# Antibody edits against a RelE/ParE family toxin

The target is a RelE/ParE family toxin from a type II toxin-antitoxin system of Phenylobacterium. The site is mostly helical, with hydrophobic side chains flanked by polar and charged ones.

Target sequence, possibly one domain of the protein: MTRSVRRSAAAEQDLTDIWVTIAKDRPLVADRVLTALLEAEDRLADHPQLGRLRPELPGQLRSWSVAPFVIFYRVLEDQILVIRVLHGARDLGDALPASDGE

Starting antibody Fv: VH: QVQLVQSGAEVKKPGASVKVSCKAFGYTENQIFSHWVRQAPGQGLEWVGWISLDSGKTRYAQKFQGRVTMTRDTSISTAYMELSRLRSDDTAVYYCARVDDSLGLAFDSWGQGTMVTVSS VL: DIQMTQSPSSVSASVGDRVTIACQASQYFSNRVNWYQQRPGKAPQLLIYKVSNLHSGVPSRFSGSGSGTDFTLTINSLQPEDFATYYCQQMTVTLSTFGGGTKLEIK

Computed backbone of the complex, before any changes:
């Protein structure tokens, strides 16, 4: 059974902000970027181990690149939880919340 | 200035399918997503899902997953919503709507609505 | 999953009155809260986008405010054309949720 995709509130906001920022000038590009990110999430739900383990980050995260963005997610029993979708140049320490603070 | 014109009213029996069309006039490059919203008689608005007019990617509300299919034909500026295995509680007006990128995903253009009646 | 709780479900008011309609999200996702007006037998029309921005052509007697999970639509000095049903909506790029609506009736 394929795992489902769930997103944190922050990850939903990340996707929306990415789309809105690009769509100001290049709406077709914004749609293509969103589509690529959603397809990557679906692929990670099917194959959760594809993302690189990030033991240096809090919350036992995996990451997967869809350049220039990086999907940060956690593998759960019957789903993946997308924690953030960030631009790869961002400082990760400030952007990733502690997992037990939910 | 986009005008959305929907197909006419439909009467269906339970178990049938319905396909509603939404044709756009007054093109704008900023209208990428076609949304669908329904409203049962005397009830509120209920979001059904969206289709990207560029890529054909879809997202559906969980309630409709497995029963709804959205498609588009960009050559005639038309989006479609098909709802299968109809039940009497699918009786509603079905609206298409478009977002404007400058309005932060707000639905600024709505079709006139298509009444779908499901009765035995 | 976002739920939008809108109150009151109906209100009776007179021309010239001030009316406030509330909308509460079950959790914060974004500041993309929009308001729509719907007359009987007509499609909804956008009034306010992104919490407080008036859509083009909307009279200044309409205003929106809020933050976090609490949002309001205010109509100052009601006019006869304002008697309609009002809906709030929260948007993300992947999800949309409407409030249950508020029917504004003439007293």
């Amino acid at each position: 059974m394929t795992r489902s995709v769930r997103r944190s509130a922050a990850a939903e906001q990340d996707l929306t902000d990415i789309w809105v920022t690009i769509a100001k000038d290049r709406p077709l590009v914004a749609d293509r970027v969103l589509t690529a990110l959603l397809e990557a999430e679906d692929r990670l739900a099917d194959h959760p181990q594809l993302g690189r383990l990030r033991p240096e980050l809090p919350g036992q995260l995996r990451s997967w690149s869809v350049a220039p963005f990086v999907i940060f997610y956690r593998v759960l029993e019957d789903q993946i939880l997308v924690i953030r979708v960030l631009h790869g140049a961002r400082d990760l320490g400030d952007a990733l919340p502690a997992s037990d603070g939910e | 200035q986009v005008q959305l014109v929907q197909s006419g009213a439909e009467v269906k029996k339970p178990g049938a399918s319905v396909k509603v069309s939404c044709k756009a006039f007054g093109y704008t490059e900023n209208q990428i997503f076609s949304h669908w919203v329904r409203q049962a008689p005397g009830q509120g608005l209920e979001w059904v899902g969206w289709i990207s007019l560029d890529s054909g990617k879809t997202r559906y509300a969980q309630k409709f997953q497995g029963r709804v299919t959205m498609t588009r034909d960009t050559s005639i500026s038309t989006a479609y919503m098909e709802l299968s295995r109809l039940r009497s509680d699918d009786t509603a007006v079905y609206y298409c709507a478009r977002v404007d990128d400058s309005l932060g995903l707000a639905f600024d253009s709505w079709g006139q609505g298509t009444m779908v009646t499901v009765s035995s | 999953d976002i739920q939008m709780t809108q109150s009151p479900s109906s209100v009776s008011a007179s021309v010239g009155d001030r009316v406030t309609i509330a909308c509460q999200a079950s959790q914060y996702f974004s500041n993309r809260v929009n308001w729509y007006q719907q007359r009987p037998g007509k499609a909804p029309q956008l009034l306010i986008y992104k919490v407080s921005n008036l859509h083009s052509g909307v009279p200044s007697r309409f205003s929106g405010s809020g933050s976090g999970t609490d949002f309001t639509l205010t109509i100052n000095s009601l006019q006869p054309e304002d008697f309609a049903t009002y809906y709030c909506q929260q948007m993300t790029v992947t999800l949309s949720t409407f409030g249950g609506g508020t029917k504004l009736e003439i007293k």

Antibody residues are labelled heavy or light, and numbering is sequential along each chain. Every structure and outcome here is predicted, and none comes from measurement.

## Step 1: heavy I32P

Heavy I32, in CDR-H1, rests against target P27 and D31. What is the predicted effect of proline on binding?

Result: Neutral, so isoleucine stays. Proline touches target W19 and D31, and the light chain gains contacts with target Q13 and R7. The changes may balance out.

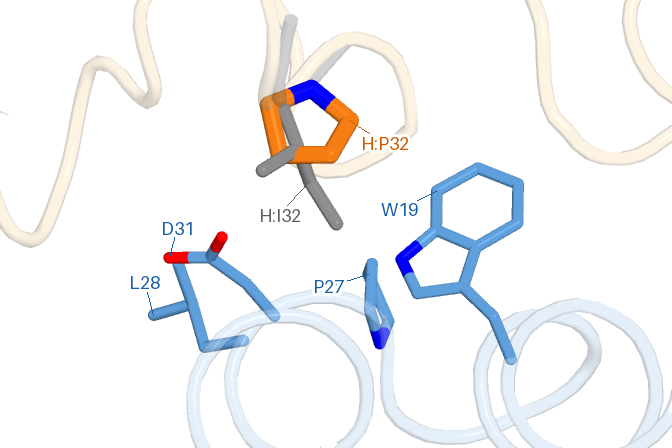
Heavy I32P near target W19, P27 and D31, with the old side chain gray, the new one orange and target residues blue. Only one of the repeated predictions is pictured each time, with dashes for its possible hydrogen bonds; the text counts only contacts that most of the models share.

## Step 2: heavy S52K

Heavy S52, in CDR-H2, hydrogen-bonds to target D31. Does lysine make a better predicted binder?

Result: No, a far worse one, and serine stays. No reliable pose emerges, so the new contacts are unknown. Lysine may be too long for this spot, despite its complementary charge.

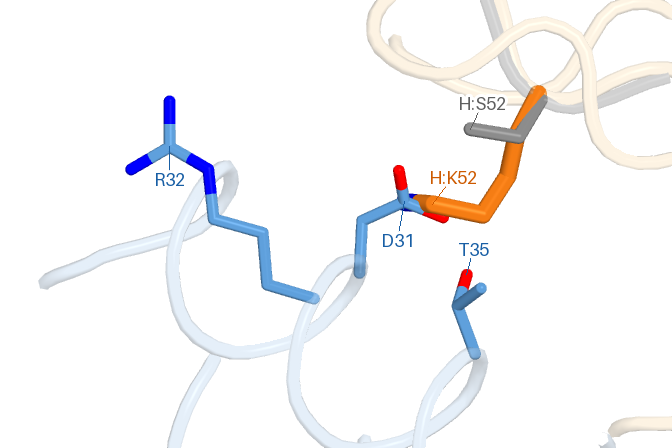
Heavy S52K laid onto the earlier design's pose, near target D31, R32 and T35.

## Step 3: heavy R59K

Heavy R59, in CDR-H2, touches target L38, forms a salt bridge with D42 and lies near the similarly positive R7. True or false: lysine is expected to favor binding.

Result: True, and this becomes the best design so far. Lysine remains against target L38 and near R7 but loses the salt bridge, so the contacts do not explain the gain.

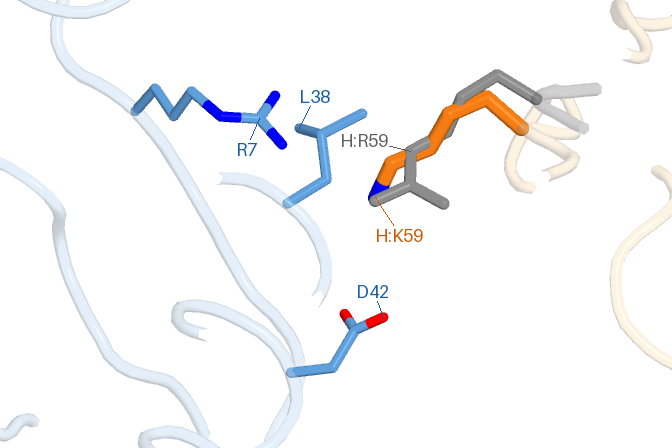
Heavy R59K with target R7, L38 and D42.

## Step 4: heavy D101T

Heavy D101, in CDR-H3, lies against target W19. Could you tell me whether threonine improves predicted affinity?

Result: Yes, greatly, and the edit is kept. Threonine contacts target W19, A23 and P27. This nonpolar patch probably prefers an uncharged neighbor, since burying aspartate means stripping water from its charge.

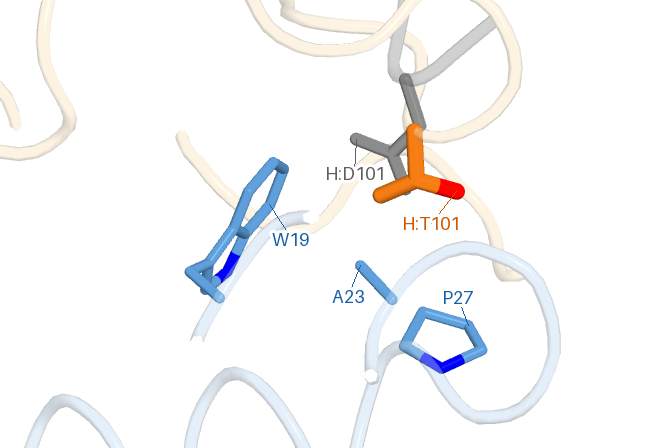
Heavy D101T with target W19, A23 and P27.

## Step 5: heavy E29W/S55H

Heavy E29, in CDR-H1, grazes target P27, while heavy S55, in CDR-H2, touches and hydrogen-bonds to target T35. What is the pair's modelled effect on binding?

Result: Negative, and neither edit is kept. Tryptophan finds no stable contact, and histidine meets target D31 instead of T35. Light-chain contacts with target Q13 and R7 also disappear. Losing serine's hydrogen bond may matter, but the two effects cannot be separated.

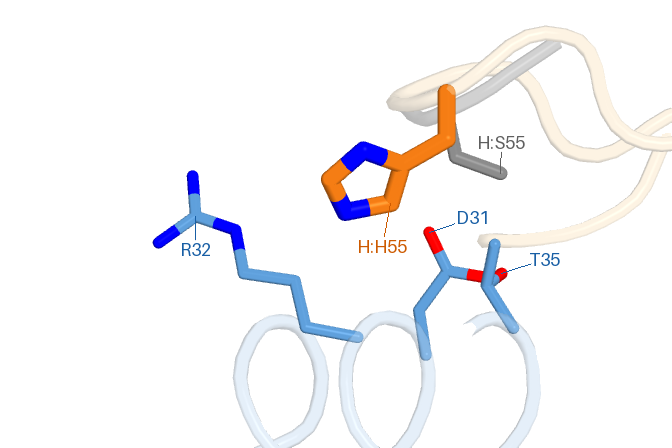
Heavy S55H with target D31, R32 and T35.

## Step 6: heavy T101V

Heavy T101 sits against target W19, A23 and P27. Is the design expected to bind better with valine?

Result: No, about the same, so threonine stays. Valine covers the same residues, though light Y28 loses touch with target Q13. A small, uncharged side chain seems sufficient, with or without a hydroxyl.

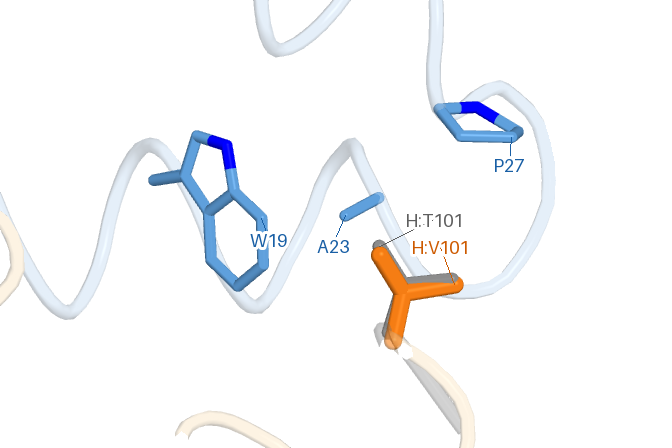
Heavy T101V with target W19, A23 and P27.

## Step 7: light V93Q

Light V93, in CDR-L3, nestles among target L15, T16, W19 and L34, with a backbone hydrogen bond to T16. True or false: glutamine would favor predicted binding.

Result: False; it is predicted to disfavor binding strongly, so valine stays. Glutamine keeps the backbone bond and touches target W19 and L34, but packing against L15 and T16 is lost. Heavy K57 also leaves target E39. A longer, polar side chain probably suits this hydrophobic cluster poorly.

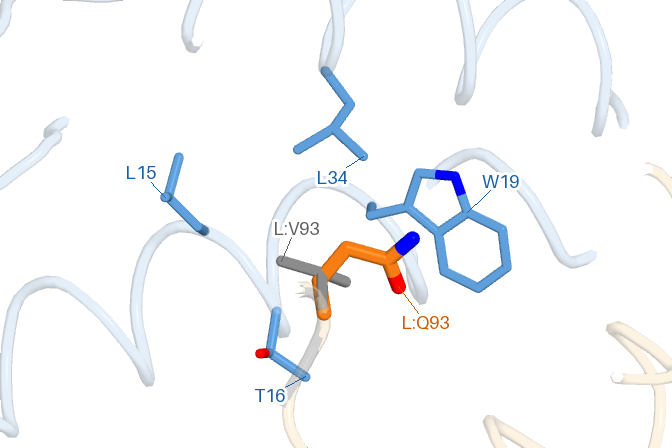
Light V93Q with target L15, T16, W19 and L34.

## Step 8: light F29Y/R32Y

In CDR-L1, light F29 contacts target A9 and E12, and light R32 contacts target V20. Would you say whether two tyrosines improve computed affinity?

Result: Yes, they do, and both are carried forward. Light Y29 keeps the same partners, while light Y32 covers target T16 as well as V20. That broader packing may help, though neither edit is tested alone.

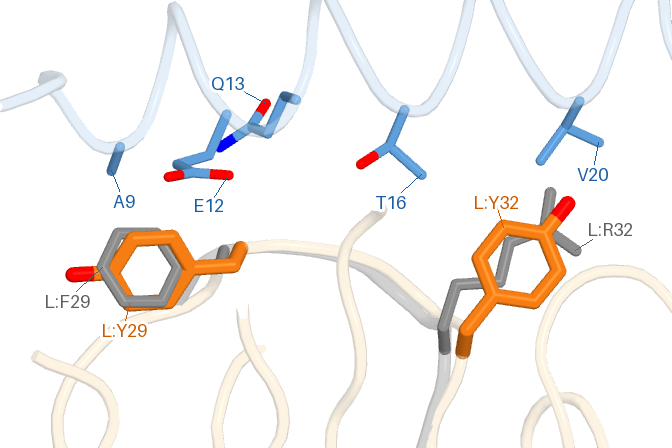
Light F29Y/R32Y with target A9, E12, Q13, T16 and V20.

## Step 9: heavy S55R/light T94S

Heavy S55 hydrogen-bonds to target T35. Light T94, in CDR-L3, hydrogen-bonds to target R7 and E12 and leans on R7. How does editing both affect predicted binding?

Result: Negatively, so both edits are dropped. Arginine touches target D31, R32 and T35 without the hydrogen bond. Light S94 keeps its bonds but no longer packs against target R7. Either loss could contribute.

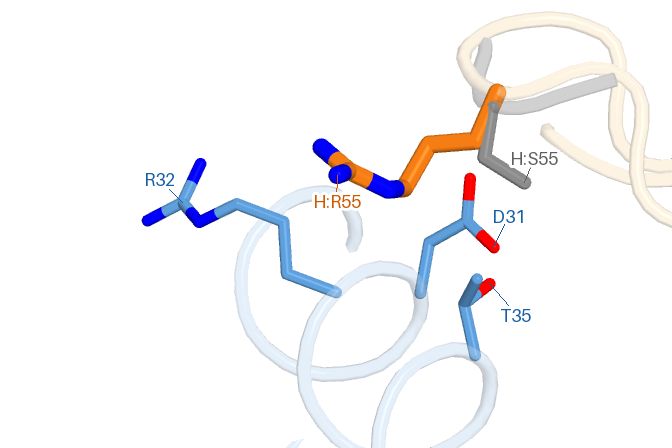
Heavy S55R with target D31, R32 and T35.

## Step 10: light T94E

Light T94 still links target R7 and E12 through hydrogen bonds. Does glutamate make a better modelled binder?

Result: No, a far worse one, and threonine stays. Glutamate forms a salt bridge with target R7 and touches L38, but loses the bond to E12. Heavy W50 parts from target L38, and heavy S55 from target T35. The added length and a negative charge near target E12 may outweigh the salt bridge.

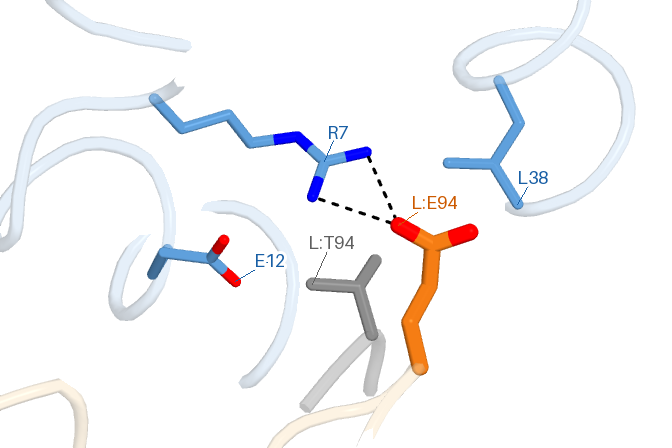
Light T94E with target R7, E12 and L38.

## Step 11: heavy F33Y

Heavy F33, in CDR-H1, presses against target W19, D31 and L34. True or false: compared with the best design so far, tyrosine is predicted to favor binding.

Result: False; predicted binding is about the same, and phenylalanine stays. Tyrosine adds hydrogen bonds to target W19 and D31 but leaves L34. Heavy S55 gains a bond to target D31 and loses packing against T35. Polar gains may offset the lost packing.

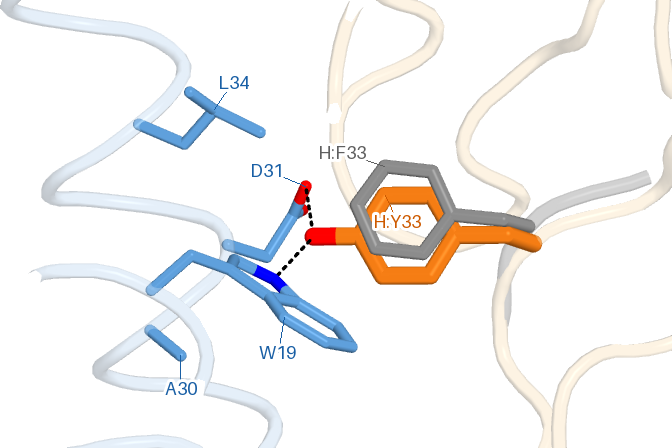
Heavy F33Y with target W19, A30, D31 and L34.

## Step 12: light Y32F

Light Y32 covers target T16 and V20. Can you tell whether phenylalanine improves expected affinity?

Result: It holds about steady, and tyrosine stays. Phenylalanine makes the same contacts, suggesting that the ring does the packing and the hydroxyl adds little.

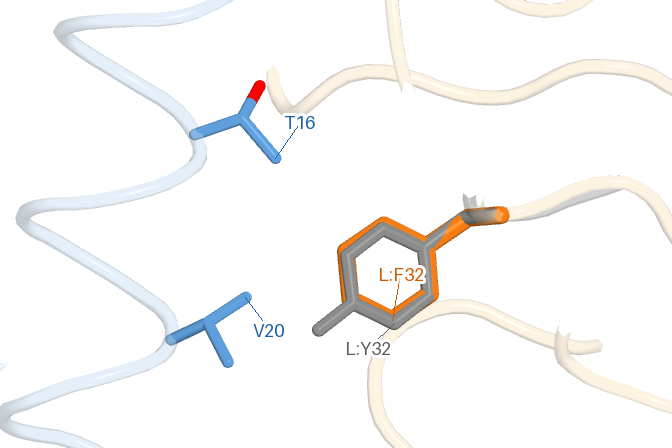
Light Y32F with target T16 and V20.

## Step 13: heavy F33P

The ring of heavy F33 meets target W19, D31 and L34. What is the computed effect of proline on binding?

Result: Neutral, so phenylalanine remains. Proline only brushes target W19 and D31. Heavy Q31 gains contact with target P27, while heavy I32 leaves target D31 and light T94 loses its bond to target R7. The contacts do not explain why these losses cost so little.

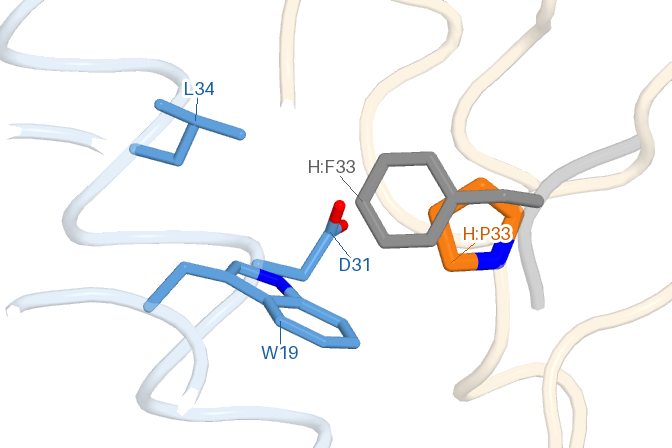
Heavy F33P with target W19, D31 and L34.

## Step 14: heavy I32L

Heavy I32 now touches target P27, L28 and D31. Does leucine make a better predicted binder?

Result: No, a comparable one, and isoleucine stays. Leucine reaches the same residues, so the exact shape of this nonpolar side chain seems unimportant.

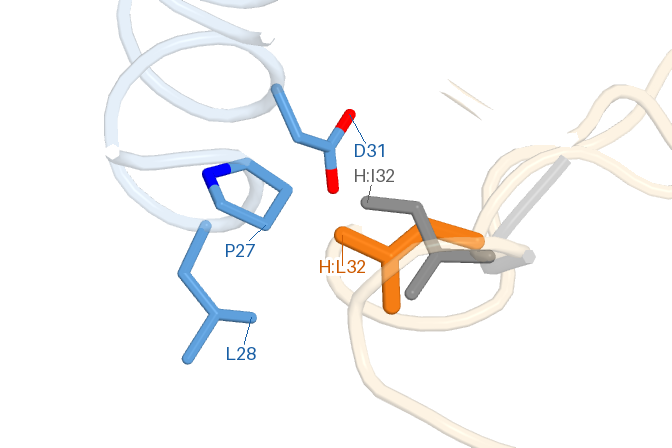
Heavy I32L with target P27, L28 and D31.

## Step 15: heavy K59I

Heavy K59 rests on target L38, near the positive R7. True or false: isoleucine is expected to favor binding.

Result: False; modelled binding hardly changes, so lysine stays. Isoleucine keeps the contact with target L38 and removes the like-charge pairing, while light T92 gains packing against target E12. A positive charge appears unnecessary here.

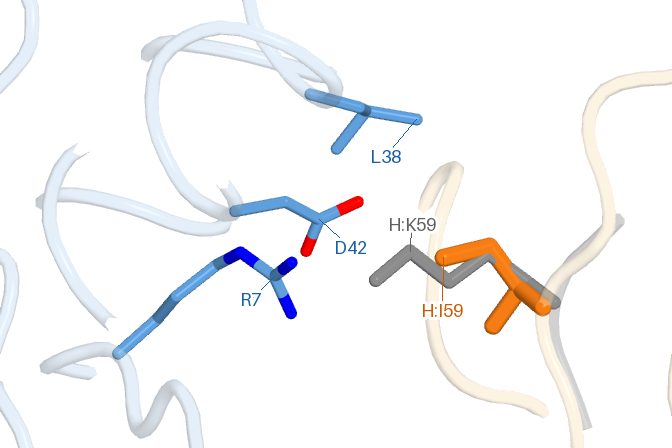
Heavy K59I with target R7, L38 and D42.

## Which design ranks highest?

The best design carries heavy R59K/D101T and light F29Y/R32Y. It is predicted to bind far better than the start, and its interface is modelled with confidence.

Final sequence: VH: QVQLVQSGAEVKKPGASVKVSCKAFGYTENQIFSHWVRQAPGQGLEWVGWISLDSGKTKYAQKFQGRVTMTRDTSISTAYMELSRLRSDDTAVYYCARVDTSLGLAFDSWGQGTMVTVSS VL: DIQMTQSPSSVSASVGDRVTIACQASQYYSNYVNWYQQRPGKAPQLLIYKVSNLHSGVPSRFSGSGSGTDFTLTINSLQPEDFATYYCQQMTVTLSTFGGGTKLEIK

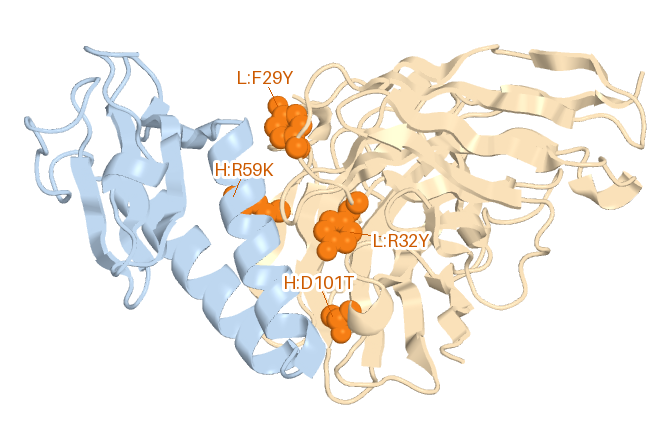
The final complex, with the target pale blue, the binder pale orange and side chains that differ from the start as orange spheres.

## What does this target want from a binder?

The predictions favor compact, uncharged side chains around target W19: threonine or valine at heavy 101, and valine at light 93. They also favor small hydrogen-bonding residues, namely heavy S52 facing target D31 and light T94 facing target R7 and E12. Heavy S55, facing target T35, may belong with them, though it is only edited in pairs.

Tyrosines at light 29 and 32 are favored together, and phenylalanine serves about as well at light 32. Beside target L38, heavy 59 does better with lysine than arginine, and isoleucine matches lysine. Heavy 32 and 33 tolerate the replacements tried.

For predicted binding, avoid aspartate at heavy 101, and long polar or charged replacements such as lysine at heavy 52, glutamine at light 93 and glutamate at light 94, even where an opposite charge lies nearby.